# Recognizing a mixed charged and apolar site on a SnoaL-like enzyme

A surface that places charges beside exposed hydrocarbon poses a double problem: its partner must cover the apolar groups without leaving the charged ones stripped of water and unpaired. The site studied here, on a putative SnoaL-like aldol condensation-catalyzing enzyme from Streptomyces, was of this kind.

Target sequence: MSTPEQNRELVLTAFDTLFGKRDYEAAQEFWSEDYRQHSRHIPPGREGLFDLVRALPATLRYDNQLAVAEGDYVMLYGRYSGTGDAAAVVADVVHVENGRLTEHWDVWEDEASRAESASGLPMFGDHFPPDRAG

Starting 64-residue minibinder: VYRNAFEFFRRIAGRMSARAFREAIRAEEAYRALRRLIERSRLSEREKERLRRDLERARREARR

Modelled complex:
């Protein structure tokens, strides 16, 4: 049984391994064989997630702004960019069991440019992305 | 029902532009991953066959 802080660090390391390093062999040690996901965007299972990443451009980048853990859950607020369109700002929720990522949910939104922002404040970090080329 | 392979992958990938899709299918690893994604989908066999053919066509065009 792992502590919330251990779970937090495990999930951050797993995300870097998969999305940062794109090291699928190493990533298999973080995602469980019975991994389940509830994302509208990710195909089923661990293999669906890994194949999605394999299909994305090499410029894919994940940046994390906040990670918090409670019990066996870790919630991440982050940004996925480098796929050719606007970046996605994503809240990821991950369940951890036996030192592995076993279940995942997310909600996702297109990162708003300054022109798209009702608040005048960026969704991620301290700066708006540039306006999209039309 | 998806009109073509790009529309299928744009829905599941969320943020793939048409340009990014064309670049991805030029690479063998990405192309084979996209084929596996079709096979694992919940689409009918008829729909999978249509998407396989369209993906092959799109890859040939992207490699010109």
């Amino acid at each position: 049984m792992s502590t919330p802080e251990q779970n937090r660090e495990l999930v951050l390391t797993a995300f870097d391994t998969l999305f940062g390093k794109r090291d699928y062999e190493a990533a298999q040690e973080f995602w469980s064989e019975d991994y389940r996901q509830h994302s509208r965007h990710i195909p089923p299972g661990r293999e669906g997630l890994f194949d999605l990443v394999r299909a994305l451009p090499a410029t894919l980048r994940y940046d994390n702004q906040l990670a918090v853990a409670e019990g066996d859950y870790v919630m991440l607020y982050g940004r996925y960019s480098g796929t050719g369109d606007a970046a996605a700002v994503v809240a990821d929720v991950v369940h951890v069991e036996n030192g592995r990522l076993t279940e995942h949910w997310d909600v996702w939104e297109d990162e708003a440019s300054r022109a798209e922002s009702a608040s005048g404040l960026p969704m991620f970090g301290d700066h708006f992305p540039p306006d999209r080329a039309g | 029902v998806y009109r073509n392979a790009f529309e299928f992958f744009r829905r599941i990938a969320g943020r793939m532009s048409a340009r990014a899709f064309r670049e991805a299918i030029r690479a063998e690893e990405a192309y084979r991953a996209l084929r596996r994604l079709i096979e694992r989908s919940r689409l009918s066999e008829r729909e999978k066959e249509r998407l396989r053919r369209d993906l092959e066509r799109a890859r040939r065009e992207a490699r010109r």

All structures and binding effects described here were computed, and none was measured experimentally.

At the start, the binder's third helix lay against target D51, R54 and A55, while binder R15 reached from a loop to target D110. A script made each mutant from the best design so far, called the reference, and replacements were carried forward only when the mutant improved on it.

## 1. G14I and L34D

The G14I/L34D mutant was predicted to lose much of its affinity. Loop residue G14 had grazed target H41 and W108, and L34 in helix 3 had rested on target A55. No reliable pose remained. A carboxylate facing a methyl group could be responsible, as could a stiffer loop.

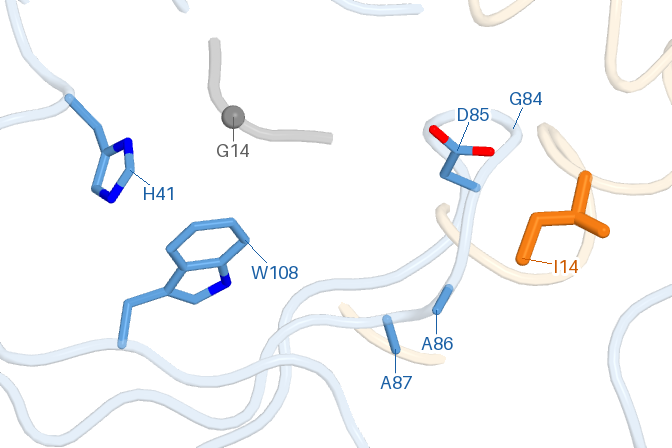
G14I overlaid on the reference pose near target H41 and W108, with the old side chain gray, the new one orange and target residues blue. Each close-up shows one of several predicted models, with close polar atoms joined by dashes; the text goes by what most predictions agree on, which may be fewer bonds.

## 2. A13G, R15S and D54E

In the model, A13G/R15S/D54E looked like a far worse binder than the reference. R15 had formed a salt bridge with target D110, which serine cannot reproduce. A13 had only brushed the target and binder D54 had no steady contact, making the lost arginine the likeliest, though unproven, cause.

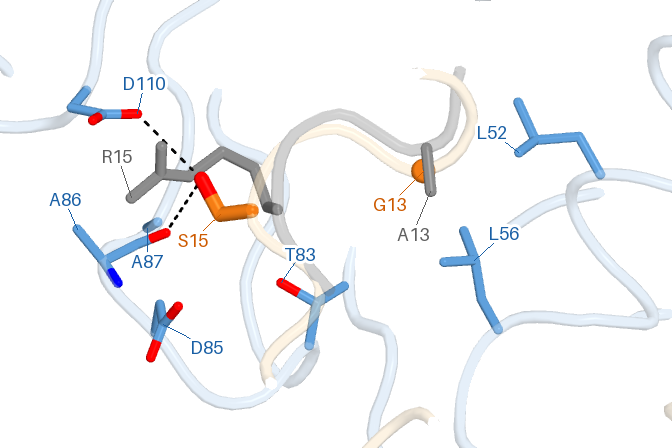
R15S and A13G with target L52, L56, T83 and D110.

## 3. A33L and L34P

Computed against the reference, A33L/L34P was strongly negative for binding. A33 had sat against target D51 and R54, and L34 against target A55, but the mutant could not be placed with confidence. Leucine may have crowded the alanine's space, while proline, lacking an amide hydrogen, may have disrupted helix 3.

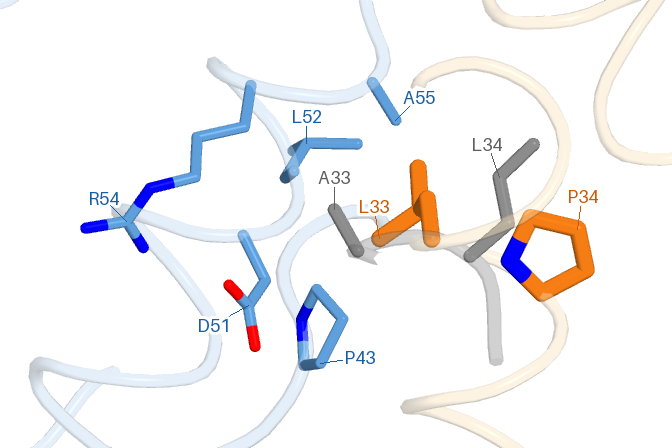
A33L and L34P overlaid on the reference pose beside target D51, R54 and A55.

## 4. S17D, E29R and A33S

The S17D/E29R/A33S mutant suffered a large loss of predicted affinity. S17 had touched target G84, while E29 and A33 had both met target R54. The new pose was uncertain. Setting one arginine opposite another plausibly caused repulsion, although that replacement was not tested alone.

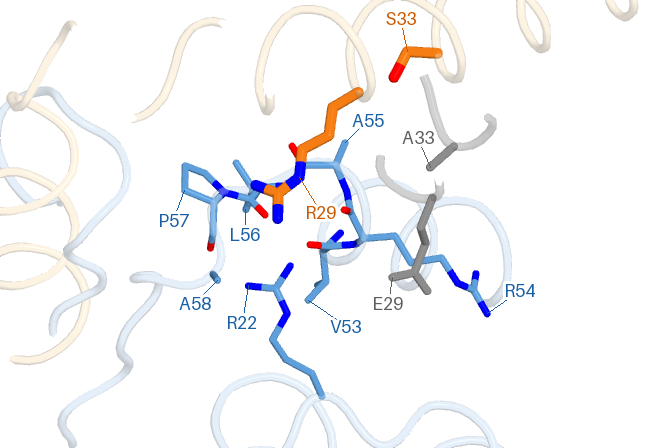
A33S and E29R overlaid on the reference pose near target R22, R54 and A55.

## 5. R11E, I12L and A30K

As modelled, R11E/I12L/A30K appeared a much poorer binder than the reference. R11 and I12 in helix 1 had skimmed target H41, and A30 had lain on target A55. No dependable pose emerged, perhaps because a long, charged lysine fits badly where two alanines meet.

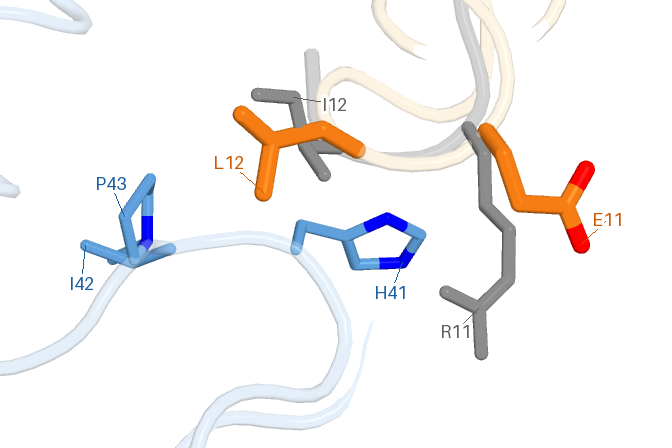
I12L and R11E overlaid on the reference pose beside target H41, I42 and P43.

## 6. F8W and R11D

The computed outcome for F8W/R11D was positive for binding, and it became the reference. Neither residue at position 8 touched the target steadily. R11 had grazed target R40 and H41, whereas D11 grazed only the histidine.

The new contacts appeared elsewhere in helix 1, where F9 now settled on target L52, A55 and L56, an apolar patch suited to a phenyl ring. The replacements may have helped indirectly by adjusting how the helix sat, but neither could be credited separately.

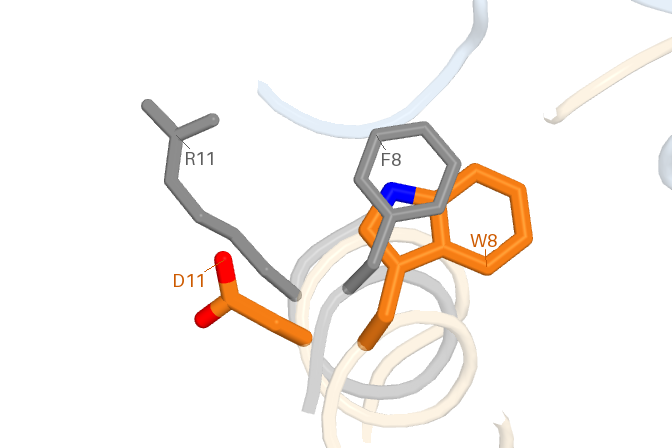
R11D and F8W, with no target residue close enough to be drawn.

## 7. F9V and R40A

The F9V/R40A mutant was expected to bind far more weakly. F9 had covered the apolar patch, and binder R40 had formed a salt bridge with target D51. Valine has less reach and alanine no charge, so either could explain why no convincing pose was found.

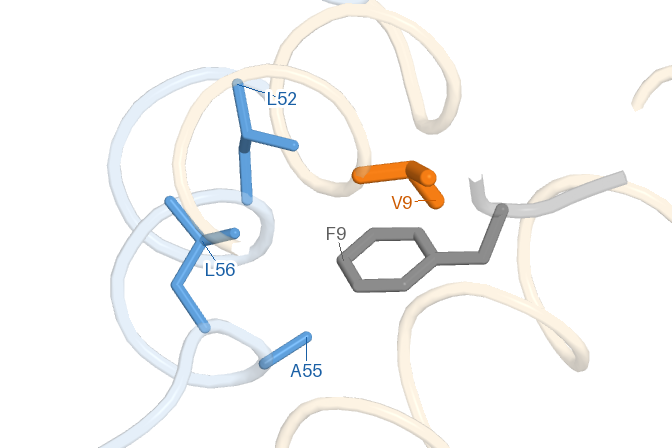
F9V overlaid on the reference pose against target L52, A55 and L56.

## 8. G14Y, R36K and L37I

G14Y/R36K/L37I looked far worse than the reference in the prediction. G14 had brushed target H41, R36 had paired with target D51, and L37 had leaned on target P43 and D51. The mutant's placement was unresolved. Tyrosine may have strained the loop, though even the conservative replacements alter hydrogen bonding and branching.

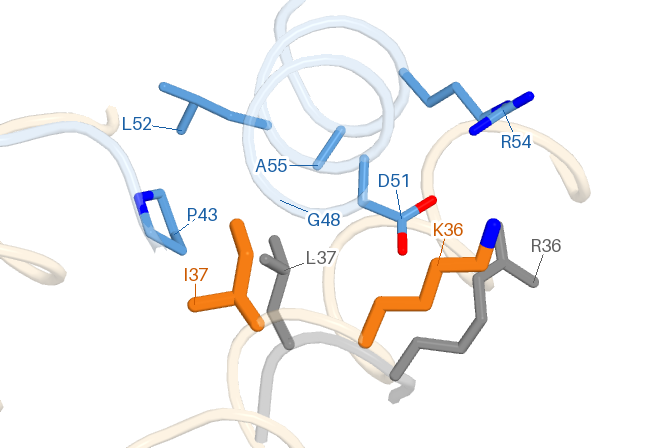
L37I and R36K overlaid on the reference pose near target P43, D51 and R54.

## 9. I12L and R59Y

Relative to the reference, I12L/R59Y was computed to be very unfavorable for binding. I12 had lightly touched target H41, P43 and L52, and L12 now rested on that proline. Position 59 in helix 4 made no steady contact either way. Elsewhere, S17 lost its backbone hydrogen bond with target T83, and A33 left target A55. These losses suggested a shifted fit without revealing which replacement caused it.

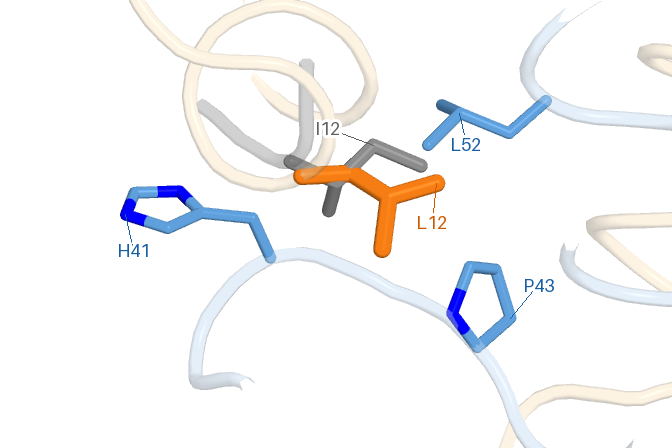
I12L with target H41, P43 and L52.

## 10. A13W, E29L and A33H

Predicted affinity fell sharply for A13W/E29L/A33H. A13 had grazed target L52, L56 and W108, E29 had formed a salt bridge with target R54, and A33 had nestled among target D51, R54 and A55. Enlarging two alanines while removing a charge probably left no workable fit.

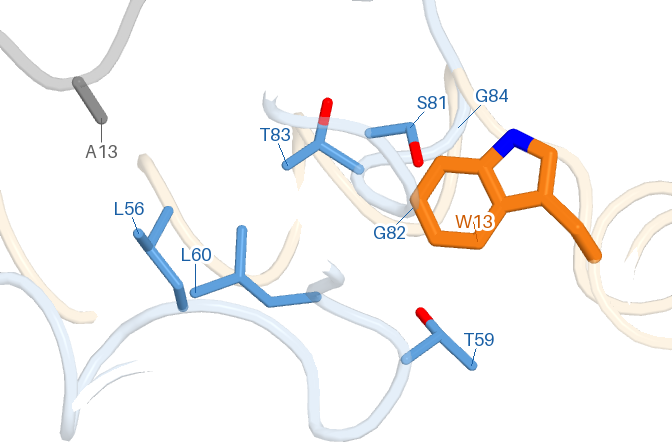
A13W overlaid on the reference pose near target L56, L60 and T83.

## 11. F9E, A20E and E29D

The model made F9E/A20E/E29D a far weaker binder than the reference. F9 had occupied the apolar patch, A20 in helix 2 had touched target T83, and E29 had paired with target R54. No trustworthy pose remained. Burying glutamate against leucines would be costly, and the shorter aspartate might have missed the arginine.

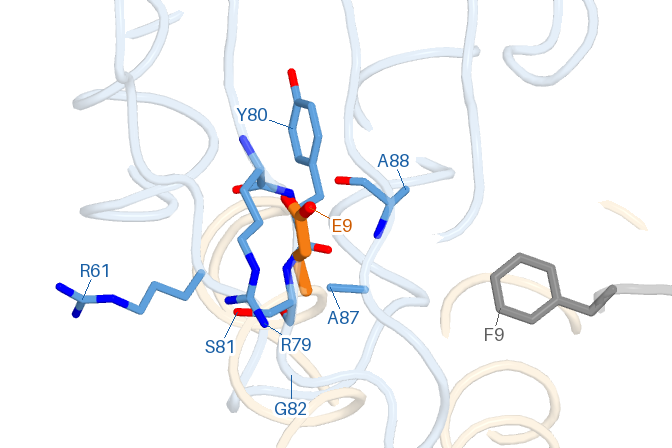
F9E overlaid on the reference pose, with target R61, R79 and Y80.

## 12. E29W and R36K

The calculated effect of E29W/R36K on binding was strongly negative. E29 and R36 had formed salt bridges with target R54 and D51 respectively, and the mutant had no clear pose. Tryptophan cannot form the first bridge, and lysine may have substituted poorly for guanidinium in the second.

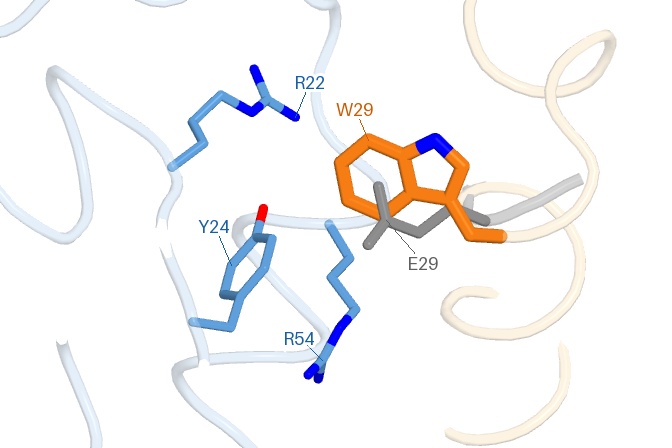
E29W overlaid on the reference pose near target R22, Y24 and R54.

## 13. A33H and R40L

The A33H/R40L mutant lost a great deal of modelled affinity. A33 had fitted against the target helix, and binder R40 had paired with target D51. New contacts could not be assigned, but a bulky imidazole and a missing positive charge were both plausible liabilities.

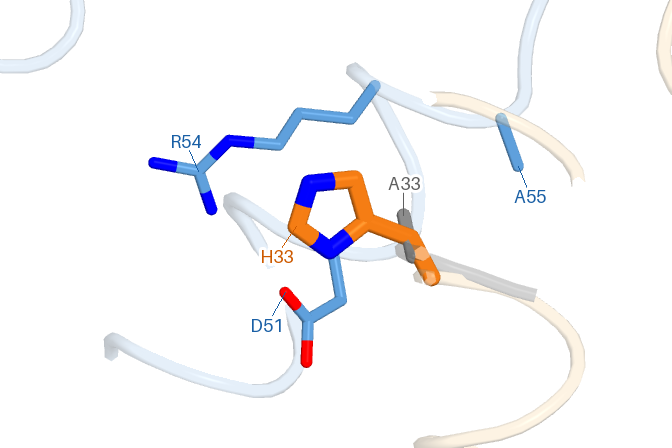
A33H with target D51, R54 and A55.

## 14. F9A and A30E

F9A/A30E was predicted to be a much worse binder than the reference. F9 and A30 had both contacted target A55, with F9 also covering the neighboring leucines. The mutant found no secure pose, possibly because it removed the ring and brought a charge to the same apolar surface.

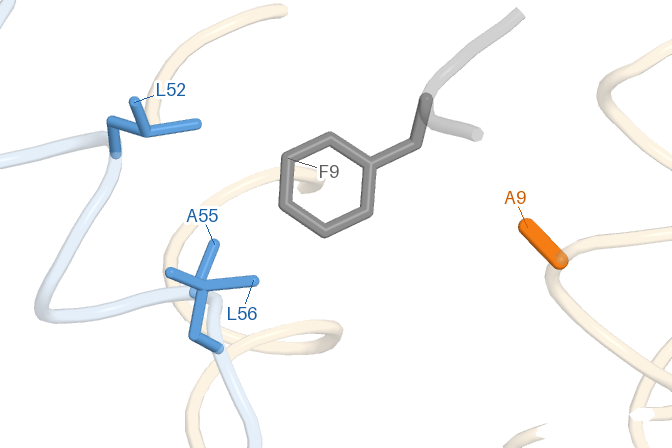
F9A overlaid on the reference pose against target L52, A55 and L56.

## 15. M16Y, A20D and E29V

Computed against the reference, M16Y/A20D/E29V was a large setback for binding. M16 had lain on target P57 and T83, A20 on target T83, and E29 on target R54. The pose became uncertain. A rigid ring may not fit where flexible methionine did, and valine cannot maintain a salt bridge.

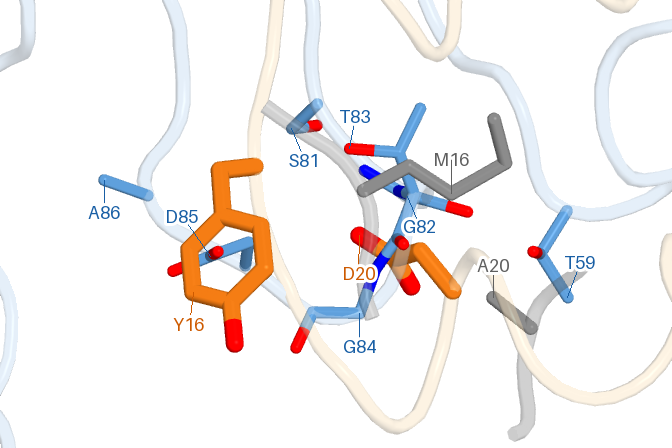
M16Y and A20D overlaid on the reference pose near target T83, G84 and D85.

## 16. R15T and A33D

The R15T/A33D mutant was predicted to lose affinity heavily. R15 had paired with target D110, and A33 had adjoined target D51. No reliable pose survived. Removing a cation near one aspartate and adding an anion near another may both have hurt.

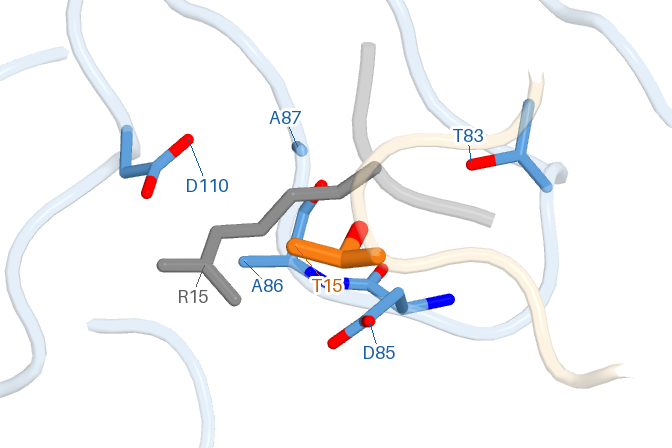
R15T overlaid on the reference pose near target T83, D85 and D110.

## 17. F9Q and E29Y

In the model, F9Q/E29Y looked greatly inferior to the reference. F9 had covered the apolar patch and E29 had paired with target R54, whereas the mutant could not be positioned reliably. Glutamine is polar and tyrosine uncharged, so each probably matched its partner poorly.

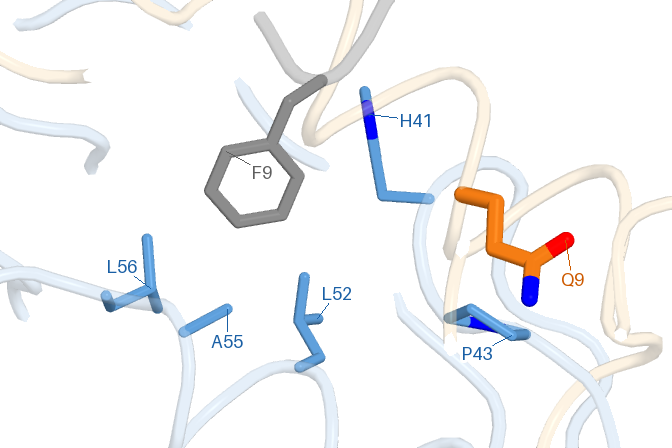
F9Q overlaid on the reference pose near target L52, A55 and L56.

## 18. A30S and L37G

The computed result for A30S/L37G was strongly negative for binding. A30 had met target A55, and L37 had covered target P43 and D51. The new pose was indeterminate. Glycine removes that packing and tends to destabilize helices, while serine's hydroxyl may have lacked a partner.

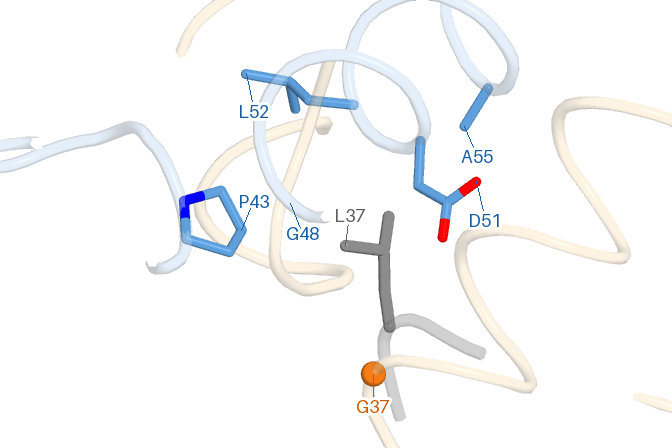
L37G overlaid on the reference pose near target P43, G48 and D51.

## 19. I12L, A18E and R35Y

The I12L/A18E/R35Y mutant gained predicted affinity and became the reference. Where I12 had made only glancing contacts, L12 rested on target P43 and formed a backbone hydrogen bond with target H41. Positions 18 and 35 had no steady contact before or after, and binder A24 lost its contact with target P57.

The closer fit at position 12 may have helped. However, I12L also appeared in mutants 5 and 9, both predicted to be far worse, so the accompanying replacements evidently mattered. The contacts did not explain what A18E or R35Y contributed.

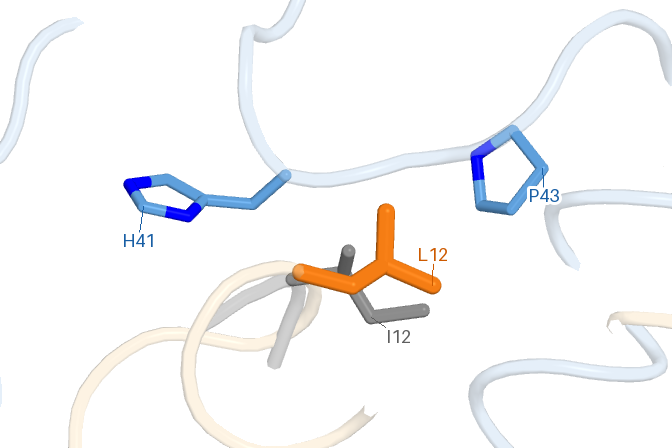
I12L with target H41 and P43.

## The resulting design and the site's preferences

Mutant 19 was the best design, predicted to bind far better than the start. It carried F8W, R11D, I12L, A18E and R35Y.

Final sequence: VYRNAFEWFRDLAGRMSERAFREAIRAEEAYRALYRLIERSRLSEREKERLRRDLERARREARR

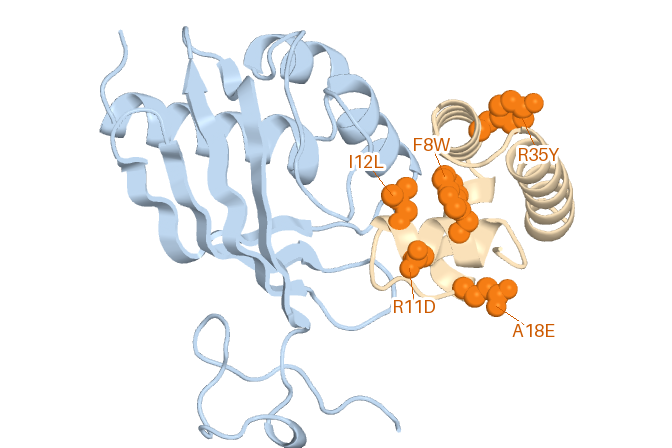
The final complex, with the target pale blue, the binder pale orange and side chains that differ from the start as orange spheres.

Because replacements always came in groups, preferences at single positions remained inferences. The predictions favored apolar cover from F9 over target L52, A55 and L56, from L34 on target A55, and from L12 and L37 on target P43. Small A30 and A33 seemed to let helix 3 approach closely.

Around this core, they favored complementary charges: E29 for target R54, binder R36 and R40 for target D51, and R15 for target D110. The binder's R15, M16 and S17 also held the target loop at T83 and D85 through backbone hydrogen bonds.

The predictions disfavored designs that made position 9 smaller or polar, put bulk or polarity at 30 or 33, introduced proline or glycine into helix 3, or gave up the salt bridges. Both predicted gains left the established anchors in place and changed residues at or beyond the edge of the interface.